Scientist: What surface does this 63-residue minibinder cover on its target, an N-acetyltransferase domain-containing protein from Paenibacillus?

The target is: MNYEIRTASTDELGLVHQTMMLAFEEYRGRLHPPSGALSEDTETIRSKISEHGGGALLVWSGEKPVGSAQYSFRDSFLYVGRLSVIPEARGGGLGKAIMKHFEKLAAQLRYSEIRLGVRLSLQDNIRFYRKLGYEVVDEHEYPERTDGWYIMSKQVEGGQA

The starting binder is: MITYKEARKIVEKIRKKEYPNAKMFFEGPIIEDGYVYWHFFLVYREGKKIKEKKIIIKSKLPN

Folding the sequences together gives this model.
């Protein structure tokens, strides 16, 4: 199956939100505290992009959006979040393809590093990022101590420090 | 290369001078043919109408 990853326009942020909701639905009622993704709307996505700088990506299979992700600019790194692949498109390496796209984007824009957050309770996600060369650089706990999250990081070749 | 932060400062100067009541939005970078295009737009009210002014800061990517 062929797919295309590209920047989402402002008019396409509703599709970014829709694919995120489809991808994150499996976590509803299973994460404590709940995923913030499930309570966000399209305007929250737009506001984050406008406030921090950054953008969103869509993954297209023909005319159908099958994945998305969001990112923001920090000083020397891209912060990536909300990596989303809809259930029926999983198992084909789209998560890896999206992360490789971000590594290319970071290099082109001279960001030296990509960072992301991963819940401690979602061990499969931690293993996924480790296989892609990300390593843990920080750890946080939610106030209720029911879960925490790692910050994982990868240095990007061609980026400037 | 003009960074996101530098592009935002340029657009903020334009906003303060020409559209002081506008709200600035950033739409993301587009990269084409060795250039980055920083897409902004300013949204403001003129009477009962909502108007938009698009501003694109073009910069050559580093070698």
């Amino acid at each position: 199956m062929n797919y295309e990853i590209r920047t989402a326009s402002t008019d396409e942020l509703g599709l970014v939100h829709q694919t995120m909701m489809l991808a994150f639905e499996e976590y509803r009622g299973r994460l404590h505290p709940p995923s913030g993704a499930l309570s966000e709307d399209t305007e929250t996505i737009r506001s984050k992009i406008s406030e921090h700088g950054g953008g969103a990506l869509l993954v297209w299979s023909g005319e159908k959006p099958v994945g998305s992700a969001q990112y923001s600019f920090r000083d020397s790194f891209l912060y990536v979040g909300r990596l989303s692949v809809i259930p029926e498109a999983r198992g084909g390496g789209l998560g890896k393809a999206i992360m490789k796209h971000f590594e290319k984007l970071a290099a082109q824009l001279r960001y030296s590093e990509i960072r992301l957050g991963v819940r401690l309770s979602l061990q499969d996600n931690i293993r996924f990022y480790r296989k892609l060369g990300y390593e843990v650089v920080d750890e946080h706990e939610y106030p209720e101590r029911t879960d925490g999250w790692y910050i994982m990081s990868k240095q990007v070749e061609g980026g400037q420090a | 290369m003009i960074t996101y932060k530098e592009a935002r400062k340029i657009v903020e100067k334009i906003r303060k001078k020409e559209y002081p009541n506008a709200k600035m939005f950033f739409e993301g970078p587009i990269i084409e043919d060795g250039y980055v295009y920083w897409h902004f737009f300013l949204v403001y009210r003129e009477g009962k109408k909502i108007k938009e002014k698009k501003i694109i800061i073009k910069s050559k990517l580093p070698n």

Colleague: A hydrophobic patch around the target's Phe73 and Leu109, bordered by Ser50, Gly53, Asp75 and Arg110. All structures and outcomes here are computed, not measured. Mutations are in the binder, and the residues they touch are the target's. Each mutant is built on, and compared with, the best design so far, the template.

Scientist: Summarise the binding consequence of tyrosine 4 to phenylalanine with proline 62 to leucine. The helical tyrosine touches His52, Gly53 and Phe73 and hydrogen-bonds to Gly53's backbone; the loop proline touches Arg110.

Colleague: Enhanced predicted binding, so this becomes the template. The phenylalanine keeps Gly53 and Phe73 without the hydrogen bond, and the leucine adds Gln108. Extra packing may outweigh the lost bond.

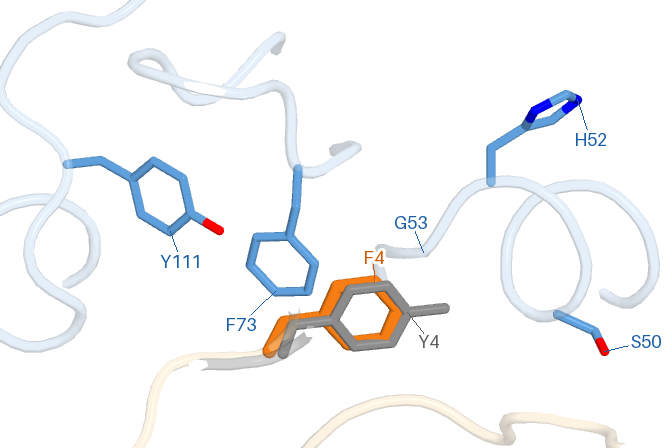
Tyrosine 4 (gray) to phenylalanine (orange), with target His52, Gly53 and Phe73 (blue). Dashes in these pictures mark polar contacts in a single prediction; the text counts only contacts that most of the models share.

Scientist: Would tryptophan 38 to valine with leucine 61 to serine mature affinity? The second-strand tryptophan covers Phe73 and Leu109; the loop leucine meets Gln108.

Colleague: No, predicted affinity erodes sharply, and no reliable binding arrangement emerges. Shrinking both side chains probably removes too much hydrophobic surface.

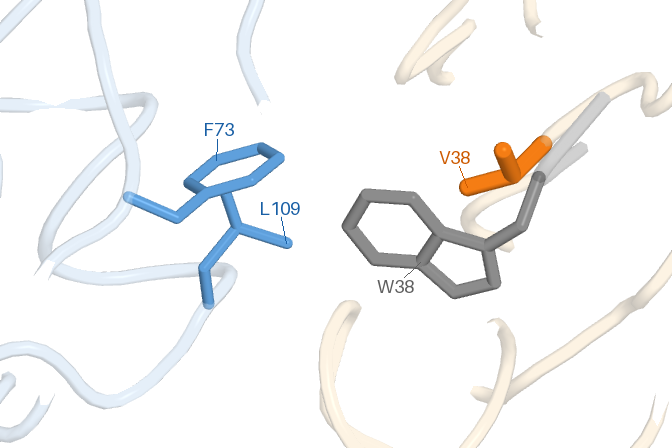
Tryptophan 38 to valine, with target Phe73 and Leu109.

Scientist: Which way would phenylalanine 25 to alanine, isoleucine 31 to tyrosine and tryptophan 38 to tyrosine move binding? On the first strand, the phenylalanine grazes Ser50 and the isoleucine touches Leu105; the tryptophan covers Phe73 and Leu109.

Colleague: Upward in the prediction, making this the template. The binder's Tyr31 reaches Thr7, Leu105 and Leu109 and hydrogen-bonds to Tyr71, perhaps offsetting lighter contact at position 38. Its Phe26 gains Phe73 and a backbone-to-backbone bond with Ser50.

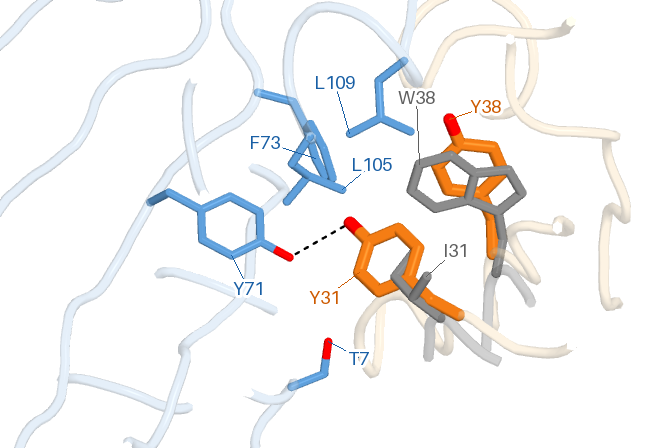
Isoleucine 31 and tryptophan 38 to tyrosines, with target Tyr71, Phe73 and Leu109.

Scientist: Would glutamate 27 to isoleucine with histidine 39 to aspartate outcompete the template? The glutamate brushes Thr10 and Ile49; the histidine has no lasting contact.

Colleague: No, it is predicted to lose badly, with no dependable placement. Those sparse contacts don't explain why.

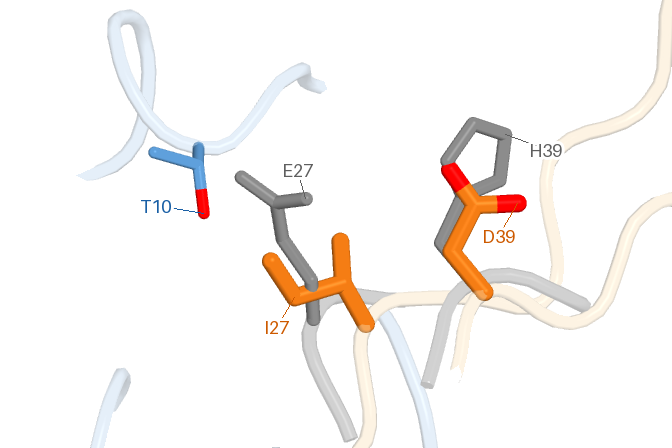
Glutamate 27 to isoleucine and histidine 39 to aspartate, overlaid on the template's pose, with target Thr10.

Scientist: What follows from arginine 8 to asparagine, phenylalanine 26 to leucine and glutamate 27 to arginine? The arginine skims Glu51 and His52, the glutamate Thr10 and Ile49. The phenylalanine nestles against Ile49, Ser50, Gly53 and Phe73.

Colleague: Greatly reduced predicted binding, with the complex unresolved. Leucine may not fill the ring's space.

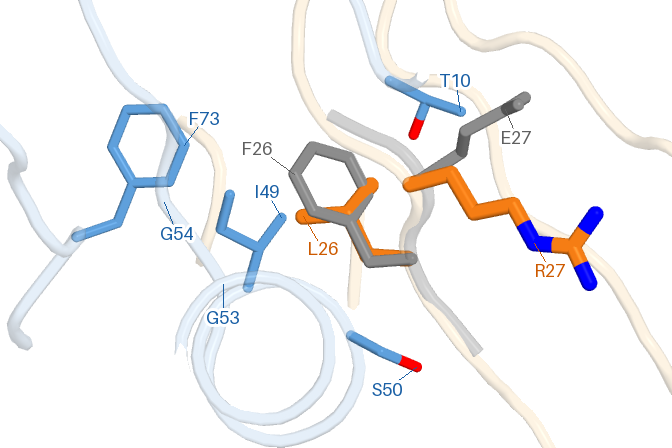
Phenylalanine 26 to leucine and glutamate 27 to arginine, overlaid on the template's pose, with target Thr10 and Phe73.

Scientist: Is methionine 1 to aspartate, glutamate 6 to valine, proline 29 to phenylalanine and leucine 62 to asparagine an affinity-maturing set? The methionine touches Leu109 and Arg110, the glutamate salt-bridges Arg110, the proline meets Phe73, and the leucine Gln108 and Arg110.

Colleague: No, modelled affinity falls steeply and docking is uncertain. Replacing three partners of Arg110 could undo that edge.

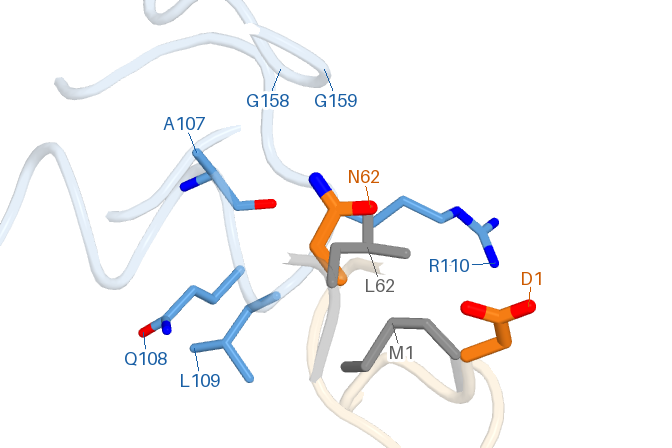
Leucine 62 to asparagine and methionine 1 to aspartate, overlaid on the template's pose, with target Gln108 and Arg110.

Scientist: Where does binding go with glutamate 27 to proline, leucine 61 to methionine and leucine 62 to valine? The glutamate grazes Thr10 and Ile49; the leucines span Gln108 through Arg110.

Colleague: It is predicted to stay about level, so the template stands. The replacements keep the same partners, suggesting the binder's tail accepts some other hydrophobic side chains.

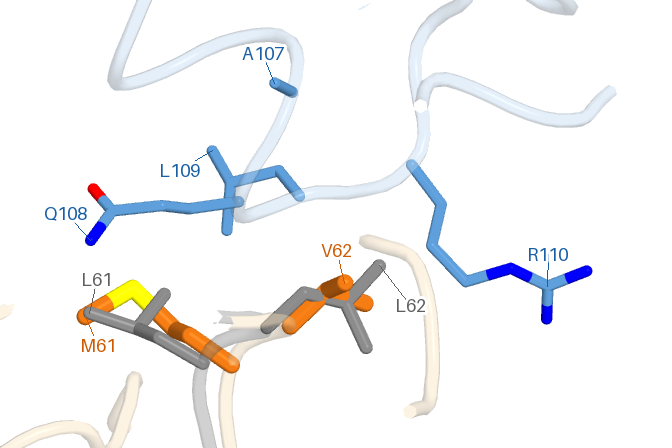
Leucine 62 to valine and leucine 61 to methionine, with target Gln108, Leu109 and Arg110.

Scientist: Would proline 29 to tyrosine, tyrosine 31 to tryptophan and tyrosine 38 to leucine beat the template? The proline rests on Phe73; position 31 contacts Thr7, Tyr71, Leu105 and Leu109; position 38 skims Phe73 and Leu109.

Colleague: No, this mutant is expected to lose heavily, lacking a convincing fit. Two enlarged side chains may crowd the patch.

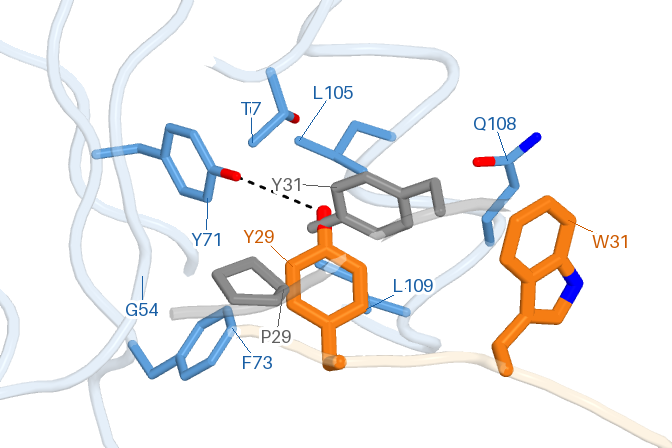
Proline 29 to tyrosine and tyrosine 31 to tryptophan, with target Tyr71, Phe73 and Leu105.

Scientist: Sum up proline 29 to serine, tyrosine 31 to phenylalanine, leucine 61 to valine and leucine 62 to arginine. The originals' partners include Phe73, Tyr71, Leu109 and Arg110, respectively.

Colleague: Much weaker predicted binding. The serine makes only glancing contacts, the phenylalanine holds none steadily, and the valine loses Leu109. The arginine sits near Arg110, so repulsion may compound looser packing.

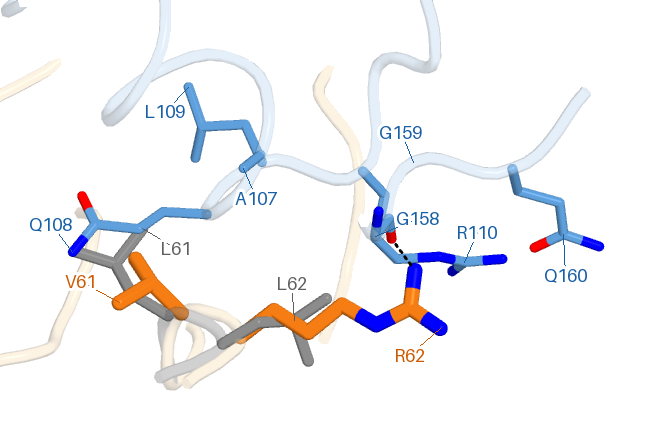
Leucine 62 to arginine and leucine 61 to valine, with target Gln108, Leu109 and Arg110.

Scientist: Does affinity mature with phenylalanine 4 to tyrosine, lysine 5 to arginine, arginine 8 to proline and leucine 61 to phenylalanine? In order, they touch Gly53 and Phe73, salt-bridge Asp75, graze Glu51 and His52, and meet Gln108 and Leu109.

Colleague: No, computed affinity drops greatly, leaving no trustworthy pose. Proline, lacking a backbone amide hydrogen, may disrupt the helix.

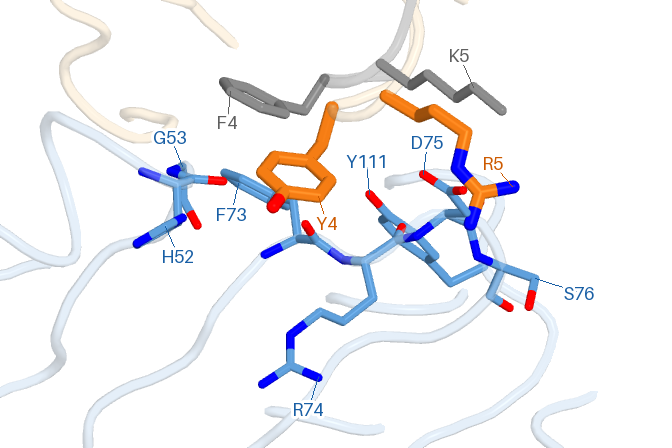
Phenylalanine 4 to tyrosine and lysine 5 to arginine, overlaid on the template's pose, with target Phe73 and Asp75.

Scientist: How does binding shift with methionine 1 to phenylalanine, lysine 5 to histidine, phenylalanine 26 to tyrosine and glutamate 27 to tyrosine? Their respective partners include Arg110, Asp75, Phe73 and, faintly, Thr10.

Colleague: Far downward in the prediction, with placement unclear. Mostly neutral histidine probably weakens the salt bridge, and a hydroxyl at position 26 may be costly to bury.

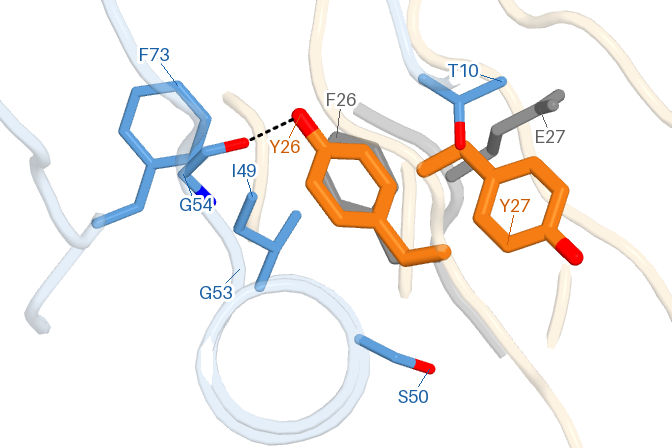
Phenylalanine 26 and glutamate 27 to tyrosines, with target Thr10, Ser50 and Phe73.

Scientist: Could phenylalanine 4 to leucine, alanine 25 to isoleucine and glutamate 27 to leucine displace the template? The ring lies against Gly53 and Phe73; the others brush Ser50, Thr10 and Ile49.

Colleague: No, it is predicted to trail far behind, without a settled orientation. Perhaps a flat ring fits against glycine better than branched leucine does.

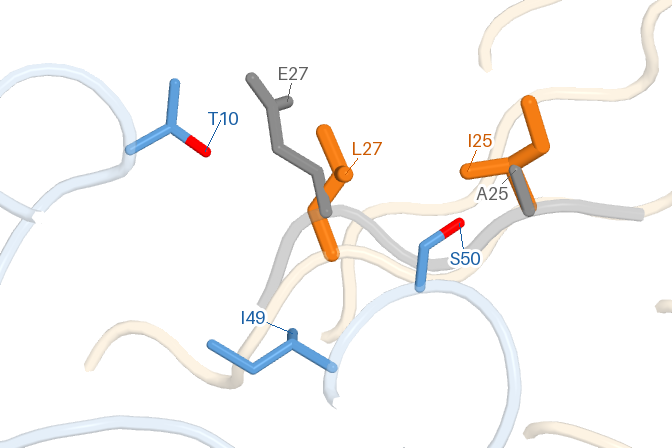
Glutamate 27 to leucine and alanine 25 to isoleucine, overlaid on the template's pose, with target Thr10 and Ser50.

Scientist: What comes of alanine 25 to leucine, phenylalanine 26 to tryptophan, and leucines 61 and 62 to methionine? The alanine grazes Ser50, the ring meets Ile49, Ser50, Gly53 and Phe73, and the leucines span Gln108 through Arg110.

Colleague: Strongly reduced predicted binding. Packing persists and the tryptophan adds a hydrogen bond to Gly54's backbone, while the binder's Lys5 loses its Asp75 salt bridge. The contacts hardly explain so large a drop.

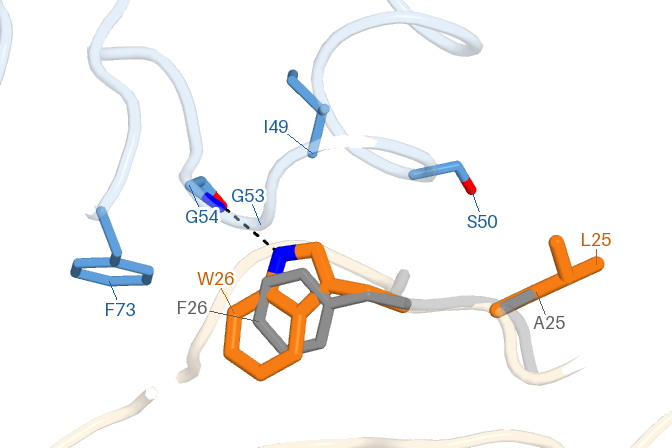
Phenylalanine 26 to tryptophan and alanine 25 to leucine, with target Ser50, Gly54 and Phe73.

Scientist: Would phenylalanine 4 to tryptophan, glutamate 27 to leucine, leucine 61 to valine and leucine 62 to lysine count as maturation? The ring touches Gly53 and Phe73, the glutamate skims Thr10, and the leucines cover Gln108 through Arg110.

Colleague: No, expected affinity erodes severely, with no credible docking. Tryptophan may be too bulky, and lysine may repel Arg110.

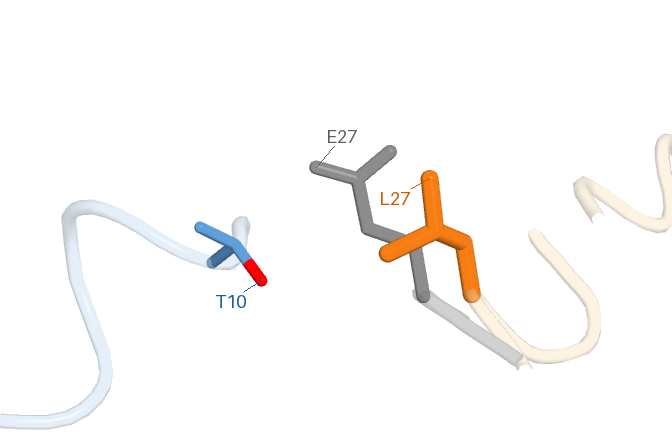
Glutamate 27 to leucine, overlaid on the template's pose, with target Thr10.

Scientist: In what direction do arginine 8 to lysine, phenylalanine 26 to glycine and leucine 62 to arginine take binding? The arginine brushes Glu51 and His52, the ring sits by Ser50 and Phe73, and the leucine by Gln108 and Arg110.

Colleague: Steeply downward, as modelled, and the interface is undefined. Glycine likely leaves a cavity and loosens the strand.

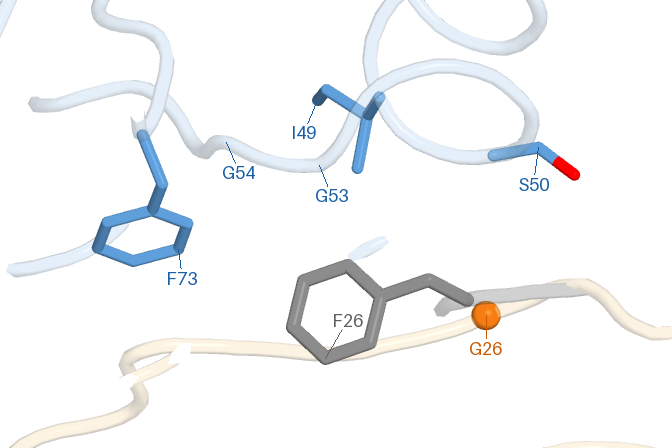
Phenylalanine 26 to glycine, overlaid on the template's pose, with target Ser50 and Phe73.

Scientist: Would phenylalanine 4 to leucine, phenylalanine 26 to glutamine, tyrosine 31 to glutamate and leucine 61 to methionine outcompete the template? Both phenylalanines touch Gly53 and Phe73; the other two share Leu109.

Colleague: No, it is predicted to lose by far, finding no reliable seat. Removing three rings probably uncovers the hydrophobic patch.

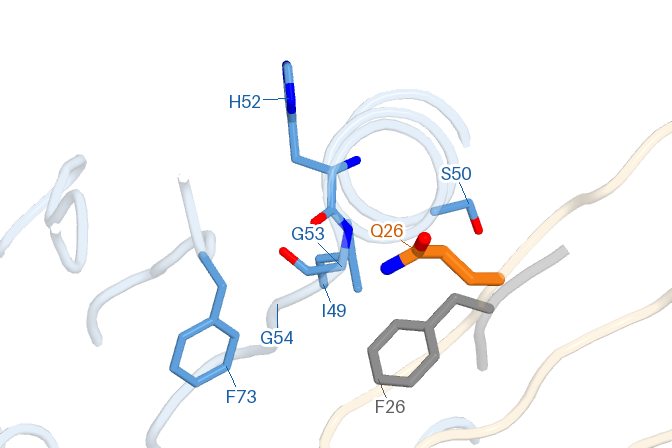
Phenylalanine 26 to glutamine, with target Ile49, Gly53 and Phe73.

Scientist: Summarise glutamate 27 to isoleucine, tyrosine 31 to phenylalanine, histidine 39 to aspartate and phenylalanine 41 to arginine. The glutamate grazes Thr10 and Ile49, the tyrosine bonds to Tyr71 amid Thr7, Leu105 and Leu109, and the others lack steady contacts.

Colleague: Enhanced predicted binding, giving a new template. The isoleucine rests against Thr10, and the new phenylalanine keeps the packing without the hydrogen bond. The binder's Pro29 gains Tyr71, and its Tyr38 settles onto Phe73. The mutations at 27 and 39 fare badly as a pair, so those at 31 or 41 apparently compensate, perhaps through arginine pairing with aspartate along the strand.

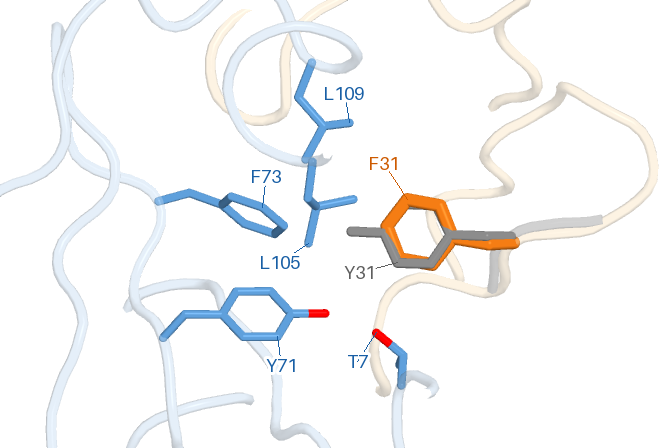
Tyrosine 31 to phenylalanine, with target Thr7, Tyr71, Leu105 and Leu109.

Scientist: Do phenylalanine 4 to arginine, glutamate 6 to aspartate, valine 36 to serine and leucine 61 to glutamine mature affinity? The ring now touches His52, Gly53 and Phe73, the glutamate pairs with Arg110, and the other two share Leu109.

Colleague: No, predicted affinity plunges, with no clear bound arrangement. Three polar replacements presumably suit this hydrophobic surface poorly.

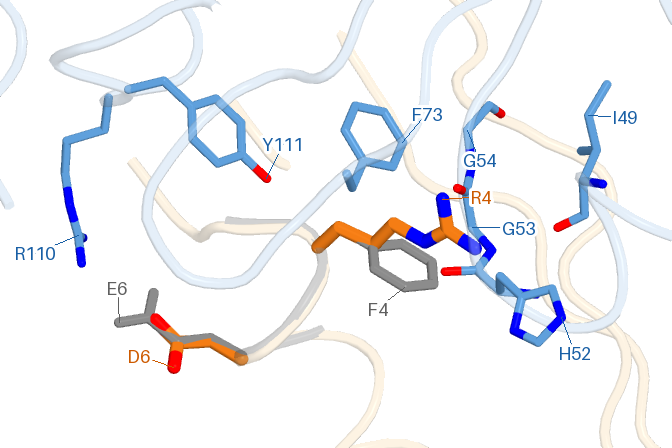
Phenylalanine 4 to arginine and glutamate 6 to aspartate, overlaid on the template's pose, with target Phe73 and Arg110.

Scientist: Which way does binding move with phenylalanine 4 to leucine and leucine 62 to valine? The ring meets His52, Gly53 and Phe73; the leucine meets Gln108 and Arg110.

Colleague: Sharply downward in the prediction, with the pose in doubt. Valine at 62 is tolerated in an earlier mutant, so suspicion falls on losing the ring, though neither mutation appears alone.

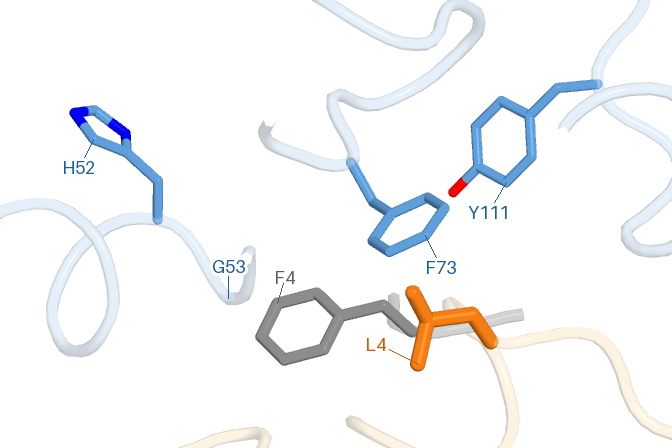
Phenylalanine 4 to leucine, with target His52, Gly53 and Phe73.

Scientist: Which design is best overall?

Colleague: The current template, predicted to bind far better than the start, with a confidently modelled interface. It carries forward Phe4, Ala25, Ile27, Phe31, Tyr38, Asp39, Arg41 and Leu62.

Its sequence is: MITFKEARKIVEKIRKKEYPNAKMAFIGPIFEDGYVYYDFRLVYREGKKIKEKKIIIKSKLLN

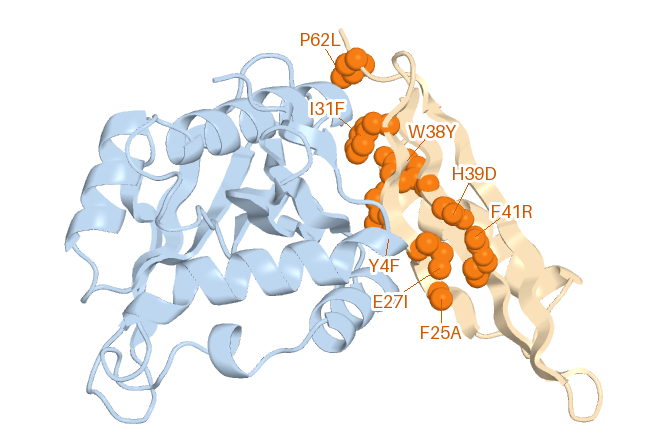
The final complex, with the target pale blue, the binder pale orange and changed side chains as orange spheres.

Scientist: What does this target want from a binder?

Colleague: The predictions favor phenylalanines at binder positions 4 and 26 against the target's Gly53 and Phe73, compact proline at 29, and phenylalanine or tyrosine at 31 over the target's Leu105 and Leu109. Hydrophobic side chains at binder positions 1, 36, 61 and 62, plus a ring at 38, complete the cover. At the rim, they favor backbone hydrogen bonds to the target's Ser50 and Gln108, and salt bridges from the binder's Lys5 and Glu6 to the target's Asp75 and Arg110.

They disfavor shrinking or enlarging the rings at 4 and 26, putting polar side chains on the hydrophobic patch, adding positive charge at 62 and placing proline in the helix. Since every mutant combines mutations, each of these preferences remains an inference.